Side-chain replacements in a nanobody designed against a Halobacillus transglycosylase

The target was a transglycosylase from Halobacillus, possibly a single domain of it.

Target sequence: MKVTCDDGCKKEFNIPNLISSYINDDVERTFFRCPACGQEYDSFYTNSQAREIRTQVNKLRSKSKLSDKEERKLRLYTDNLQAIMASLREEYGAR

Starting nanobody, numbered sequentially along the chain: QVQLVESGGGLVQAGGSLRLSCAASGNIGFLSLLGWYRQTPGSQRELVATIPGFGSSWAGNTNYVDSVKGRFTISGDNAKNTVYLQMSSLKPEDTAVYYCNLDMYDFGTKESYDYWGQGTQVTVSS

Predicted starting complex, target first:
């Protein structure tokens, strides 16, 4: 996927490998850099709860078929994951 | 561990109403799905309604099997850690043993738990 370095050098580039690092004891920032100028672009933030929920979501999604109960669980877990990550992006996200 | 205590079943005339209660005791995890299921002899348990929870707060997207939509309502009382199934416009085909189920993920233990109540009989006479 190509993007433009709108906040930096204005060159187009393919999104490179994402980089993850902790920004405090609990919150992990995932981002990428423009390969030409090094301008950073945030992708998402997680905390320990979000990372654990993501693990459970991935386990459910790896199954070829889900029961009705498992489908409700997947929706519950996905909704909570999205809500936590949206809150983190609001708190820690740069714009 | 969590224990589930159902109550509110009984015998009622067609067109009548009942309110089932499911009181949860013990330590409840942060991600939970409470559901009412029903079973008739010779059949598998059927999902009736679900309500999601986070900690002891029961809210969010409730879901119902089509045959009960508009007649049954699932709701929670966070202060009592109790979930209700309000059943209205009851039909003979609603006759079954109703079970409460709690499926939860506990962040402290990092484990999933699946608890069932003992069941409560609902009998709807014509």
């Amino acid at each position: 996927m190509k993007v433009t370095c709108d906040d930096g050098c204005k060159k187009e580039f393919n999104i490179p490998n994402l980089i993850s690092s902790y920004i405090n004891d609990d919150v992990e920032r995932t981002f990428f850099r423009c390969p030409a100028c090094g301008q950073e672009y945030d992708s998402f933030y997680t905390n320990s709860q979000a990372r654990e929920i993501r693990t459970q979501v991935n386990k459910l999604r790896s199954k070829s078929k889900l029961s009705d109960k498992e489908e409700r669980k997947l929706r519950l877990y996905t909704d909570n994951l999205q809500a936590i990550m949206a809150s983190l992006r609001e708190e820690y996200g740069a714009r | 561990q969590v224990q589930l205590v159902e109550s509110g079943g009984g015998l009622v005339q067609a067109g009548g109403s009942l309110r089932l209660s499911c009181a949860a005791s013990g330590n409840i995890g942060f991600l939970s799905l409470l559901g009412w299921y029903r079973q008739t002899p010779g059949s598998q348990r059927e999902l009736v309604a679900t309500i999601p929870g986070f900690g002891s707060s029961w809210a969010g997207n409730t879901n119902y099997v089509d045959s009960v939509k508009g007649r049954f309502t699932i709701s929670g009382d966070n202060a009592k850690n109790t979930v209700y199934l309000q059943m209205s416009s009851l039909k003979p085909e609603d006759t079954a043993v109703y079970y409460c189920n709690l499926d939860m993920y506990d962040f402290g233990t990092k484990e999933s738990y699946d608890y069932w109540g003992q069941g409560t009989q609902v009998t709807v006479s014509s």

All structures and binding changes described here were computed predictions, not measurements.

The first candidate carried F30S in CDR1, where the phenylalanine only grazed target Q49. The modelled interaction became stronger, and this candidate became the reference. The serine made no steady target contact, so the contacts did not explain the gain.

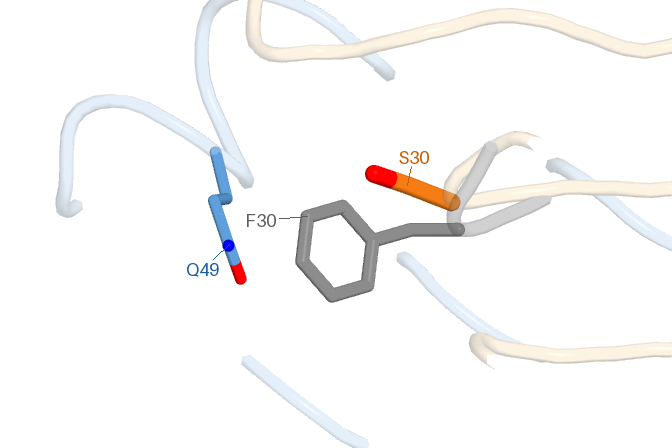
F30S near target Q49, with the old side chain in gray, the new one in orange and target residues in blue. The close-ups each come from a single predicted structure, whose polar contacts are dashed; the discussion ignores those that don't recur across predictions.

F107Y altered a CDR3 ring that rested on target Q49, E52 and I53. It was expected to reduce affinity. The tyrosine kept those contacts and added a hydrogen bond to target N80, which perhaps did not repay the cost of taking its hydroxyl out of water.

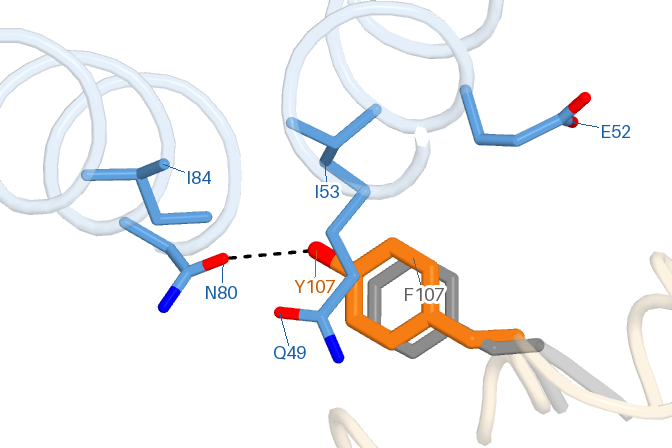
F107Y with target Q49, E52, I53 and N80.

L33I+F54L+F107N changed all three CDRs. L33 had leaned on target R72, F54 had brushed N80, and F107 had covered Q49, E52 and I53. Predicted binding weakened greatly, and the nanobody could not be placed reliably. Loss of the ring at 107 was a plausible cause, though it was not isolated.

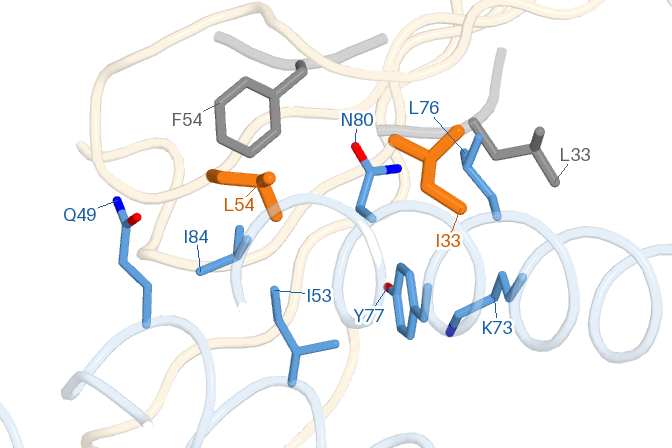
L33I+F54L near target L76, Y77 and N80.

P52K replaced a CDR2 proline lying against target L76. The modelled interaction was much weaker. The lysine still touched L76 and formed a salt bridge with target D79, but sat near the positive R75. Elsewhere, despite some new contacts, binder D103 lost its salt bridge to target K69 and binder N63 its packing against R72. Repulsion and this rearrangement may have outweighed the new ion pair.

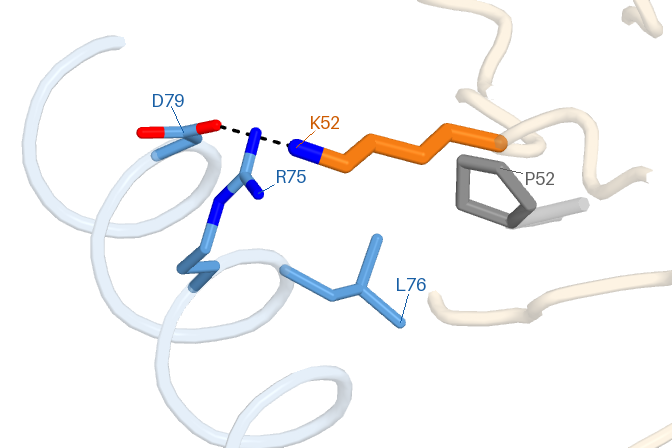
P52K with target R75, L76 and D79.

N101L+D103S+S112K lay within CDR3, where N101 hydrogen-bonded to target K69, D103 formed salt bridges with K69 and K73, and S112 grazed Q56. Expected affinity fell sharply, with no dependable binding geometry. Removing an acid and adding a base probably suited these target lysines poorly.

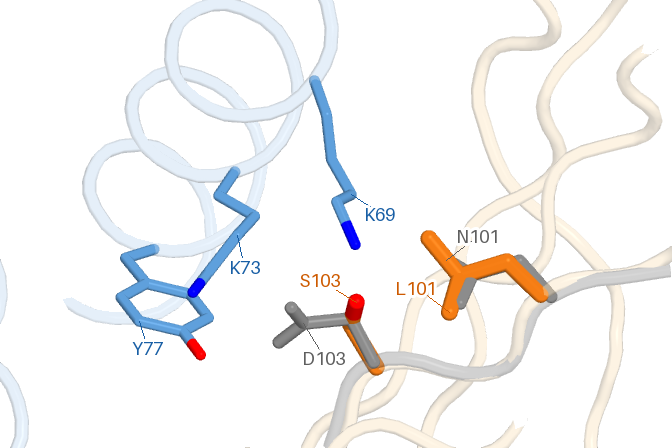
N101L+D103S, laid onto the reference pose, near target K69 and K73.

In L31N+F54W+Y105F, the original CDR1 leucine nestled against target I53, Y77 and N80, and F54 skimmed N80. Y105 in CDR3 hydrogen-bonded to target E52 and lay against Q56. The modelled interaction weakened greatly. N31 still touched I53 and Y77 and hydrogen-bonded to N80, W54 had no steady partner, and F105 rested on E52 and Q56 without the hydrogen bond. A polar amide on the largely hydrophobic I53 and Y77 surface was one possible cause.

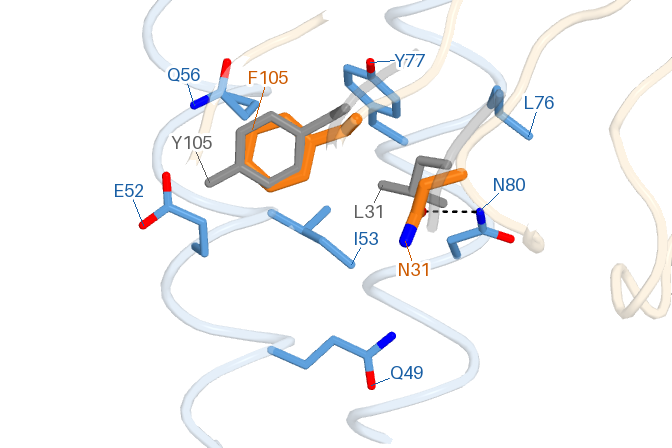
L31N+Y105F with target E52, I53, Q56, Y77 and N80.

P52G+G53S+Y105R replaced the proline against target L76, a glycine that scarcely reached L76, and the tyrosine beside E52 and Q56. This was expected to reduce affinity substantially. No trustworthy complex emerged, leaving it unclear whether the altered CDR2 or the lost ring was responsible.

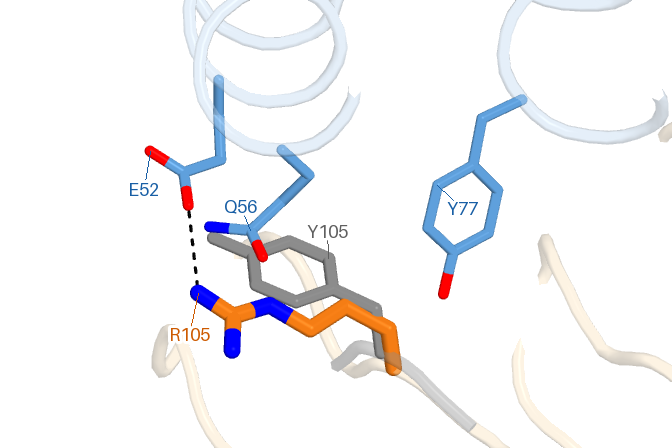
Y105R near target E52, Q56 and Y77.

L31M+S32T+F107G changed both binder side chains touching target I53, along with a CDR1 serine in slight contact with L76. Predicted binding was far weaker and the placement uncertain. Glycine left no side chain to cover I53, which may have contributed.

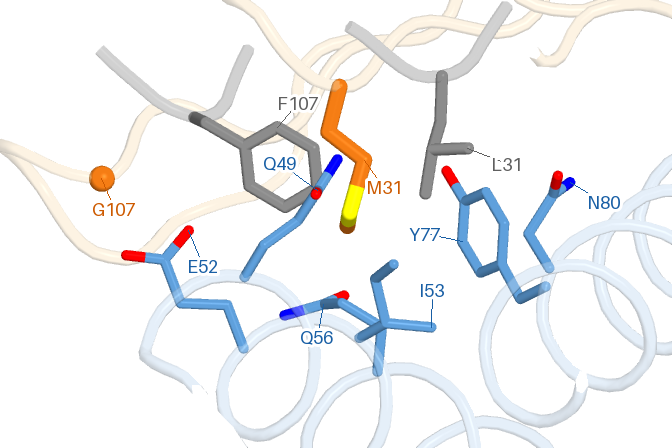
L31M+F107G near target Q49, E52, I53, Y77 and N80.

L31T alone replaced the leucine against target I53, Y77 and N80. The modelled interaction weakened sharply, and no reliable arrangement was found. The shorter, more polar threonine probably could not fill the space that leucine occupied.

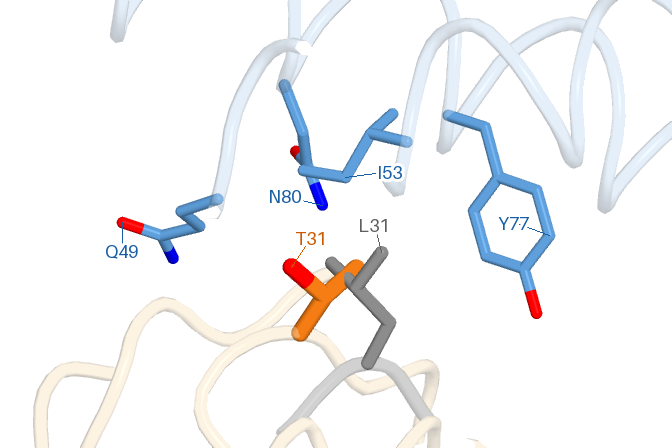
L31T near target I53, Y77 and N80.

D103Y exchanged the aspartate paired with target K69 and K73 for an aromatic residue. A large reduction in affinity was predicted, with the binding geometry unresolved. A bulky, neutral ring could form neither salt bridge, suggesting that this site needed a compact acid.

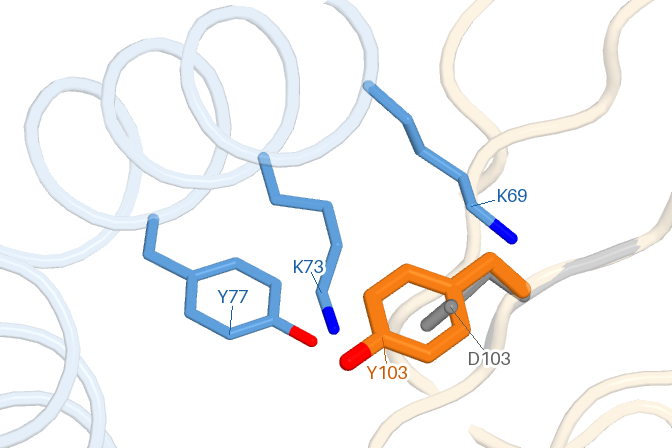
D103Y, laid onto the reference pose, near target K69 and K73.

G53N+Y105D+F107L changed the glycine near target L76 and the two CDR3 rings that together spanned Q49, E52, I53 and Q56. Modelled binding became much weaker, and no credible complex formed. Lost aromatic surface and an acid near target E52 were both possible reasons.

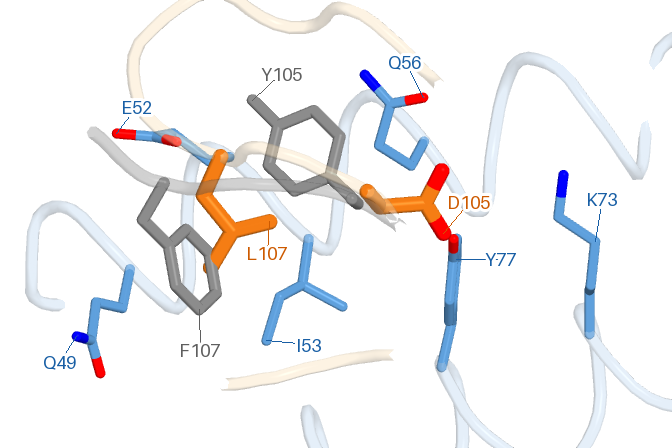
Y105D+F107L, laid onto the reference pose, near target Q49, E52, I53 and Q56.

Y105F alone removed the hydroxyl from the tyrosine that hydrogen-bonded to target E52 and touched Q56. Predicted affinity was essentially unchanged, and the reference was retained. The phenylalanine lay against both residues, suggesting that the ring mattered more than the hydrogen bond. The loss with L31N+F54W+Y105F therefore probably came from its other replacements.

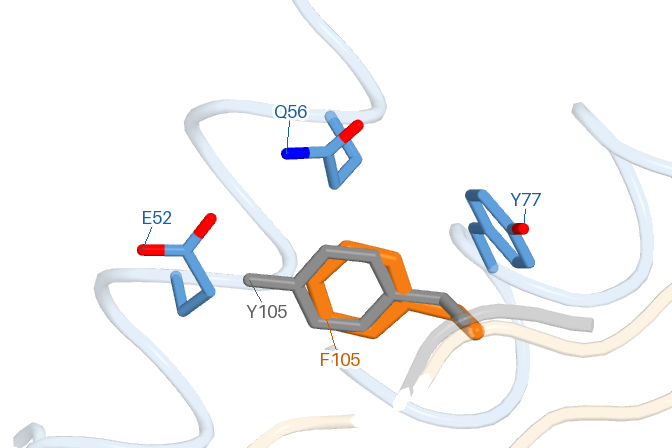
Y105F with target E52, Q56 and Y77.

L31F enlarged the side chain contacting target I53, Y77 and N80. The modelled interaction was far weaker. The ring kept these partners and reached target Q49; binder L33 gained contact with L76, while binder K110 lost contact with E52. Together with L31T, this suggested a site sensitive to size and shape, where hydrophobicity alone was insufficient.

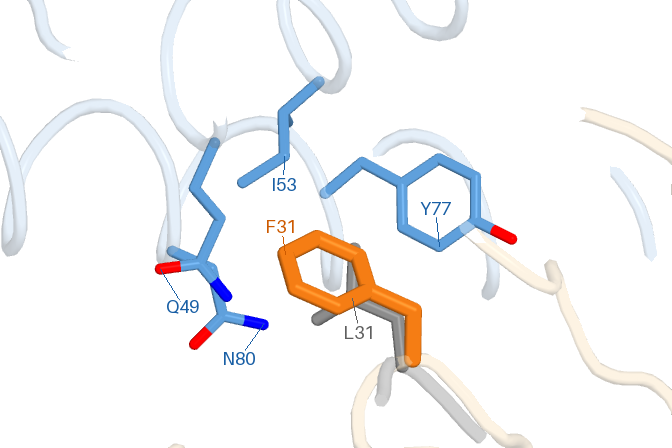
L31F with target Q49, I53, Y77 and N80.

S112K alone replaced the CDR3 serine that brushed target Q56. It was expected to reduce affinity greatly, and the nanobody had no well-defined placement. A long, positive side chain may have been unwelcome near the target's lysines, even though the serine had contributed little contact.

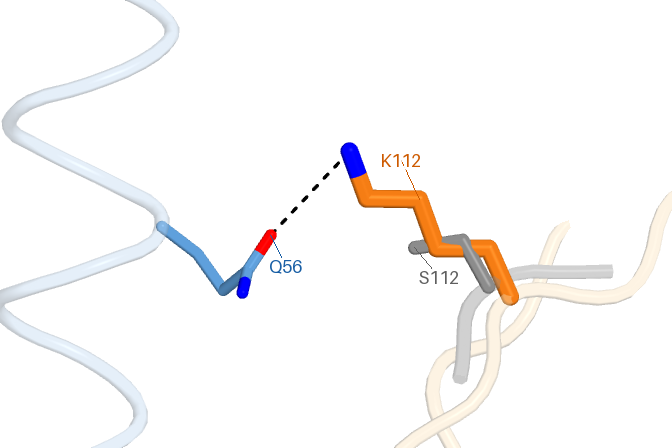
S112K near target Q56.

L31F+F54W+S112T combined changes to the leucine against target I53, Y77 and N80 and to residues that only skimmed N80 and Q56, respectively. Predicted binding dropped steeply, leaving no reliable complex. L31F had caused a large predicted loss by itself, so the other replacements could not be judged.

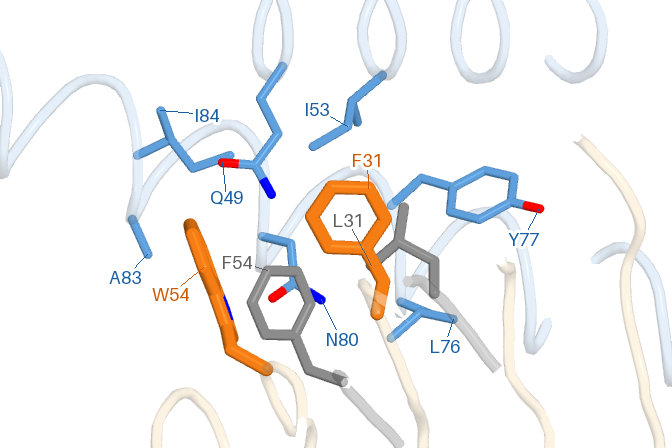
L31F+F54W near target I53, L76, Y77 and N80.

L31N+N101W+Y105D replaced the same leucine, the asparagine hydrogen-bonded to target K69, and the tyrosine beside E52 and Q56. The modelled interaction again became much weaker, and its geometry was uncertain. Three contact sites changed chemistry at once, so none could be singled out.

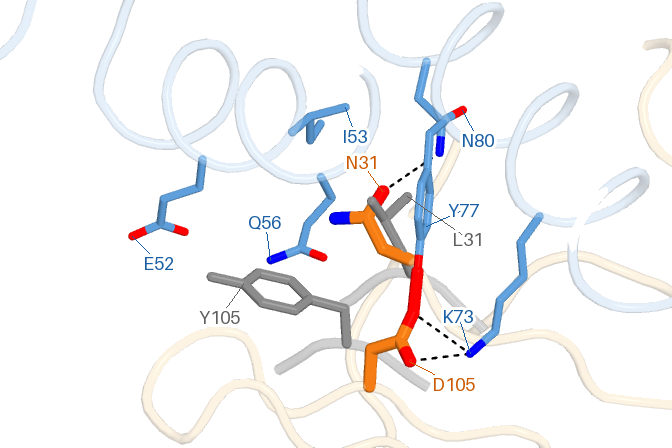
L31N+Y105D near target E52, I53, Q56, Y77 and N80.

P52G+G53T+F54M rewrote a CDR2 stretch in which P52 rested on target L76, G53 grazed L76 and F54 grazed N80. It was expected to enhance affinity and became the reference, retaining F30S. G52 hardly touched L76, but T53 made a backbone hydrogen bond to N80, and M54 lay against D79 and N80. Binder L33 also reached L76, while binder S30 and N61 hydrogen-bonded to target Q49 and D79, respectively. Glycine and a flexible methionine may have let the loop settle against the helix, although no replacement was isolated.

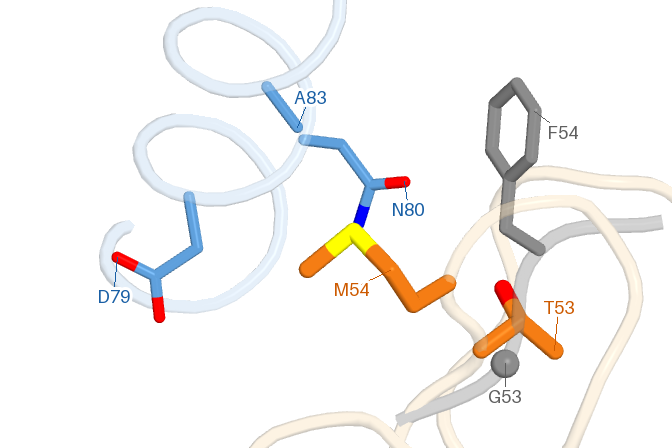
G53T+F54M with target D79, N80 and A83, the old binder laid onto the new pose.

G52N+Y105H+S112K was built on this reference, in which G52 grazed target L76, Y105 touched and hydrogen-bonded to both E52 and Q56, and S112 hydrogen-bonded to K73. The modelled interaction weakened greatly. N52 contacted L76, which binder L33 no longer did, and H105 kept the hydrogen bond to E52 and packing against Q56. K112 hydrogen-bonded to Q56 but lay close to target K73, a likely repulsion consistent with the result for S112K alone.

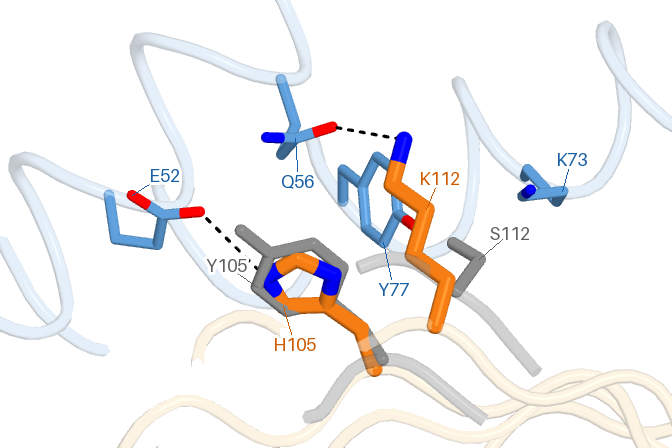
Y105H+S112K with target E52, Q56 and K73.

The best design overall was F30S+P52G+G53T+F54M. Its modelled interaction was much stronger than that of the starting nanobody, and its interface was predicted with moderate confidence.

Final sequence: QVQLVESGGGLVQAGGSLRLSCAASGNIGSLSLLGWYRQTPGSQRELVATIGTMGSSWAGNTNYVDSVKGRFTISGDNAKNTVYLQMSSLKPEDTAVYYCNLDMYDFGTKESYDYWGQGTQVTVSS

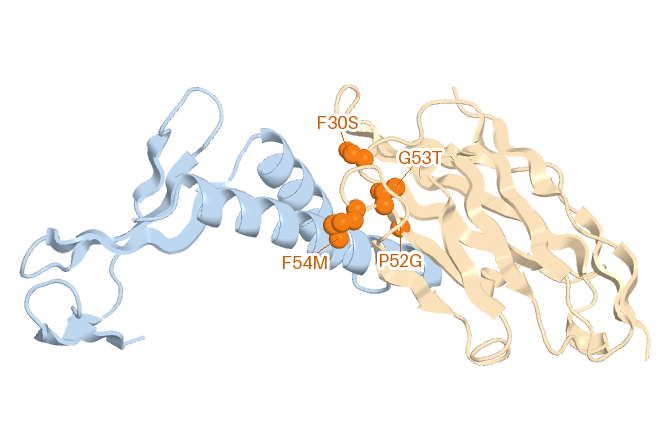
The final complex, with the target in pale blue, the binder in pale orange and the side chains that differ from the start as orange spheres.

On this helical target surface, the predictions favored leucine at binder position 31 against target I53, Y77 and N80, and phenylalanine at 107 over Q49, E52 and I53. At 105, tyrosine or phenylalanine served about equally beside target E52 and Q56. Target K69 and K73 were best met by aspartate at binder 103, accompanied in the model by N101, D114 and a small, neutral S112. The predictions also favored serine at 30 and the combination G52, T53 and M54 along target L76, D79 and N80, with binder L33 against R72 and L76. They disfavored lysine at 52 or 112, near the target's own positive charges, as well as a smaller polar or larger aromatic residue at 31, tyrosine in place of the acid at 103, and a hydroxyl on the ring at 107. An added hydrogen bond or salt bridge did not by itself ensure stronger predicted binding.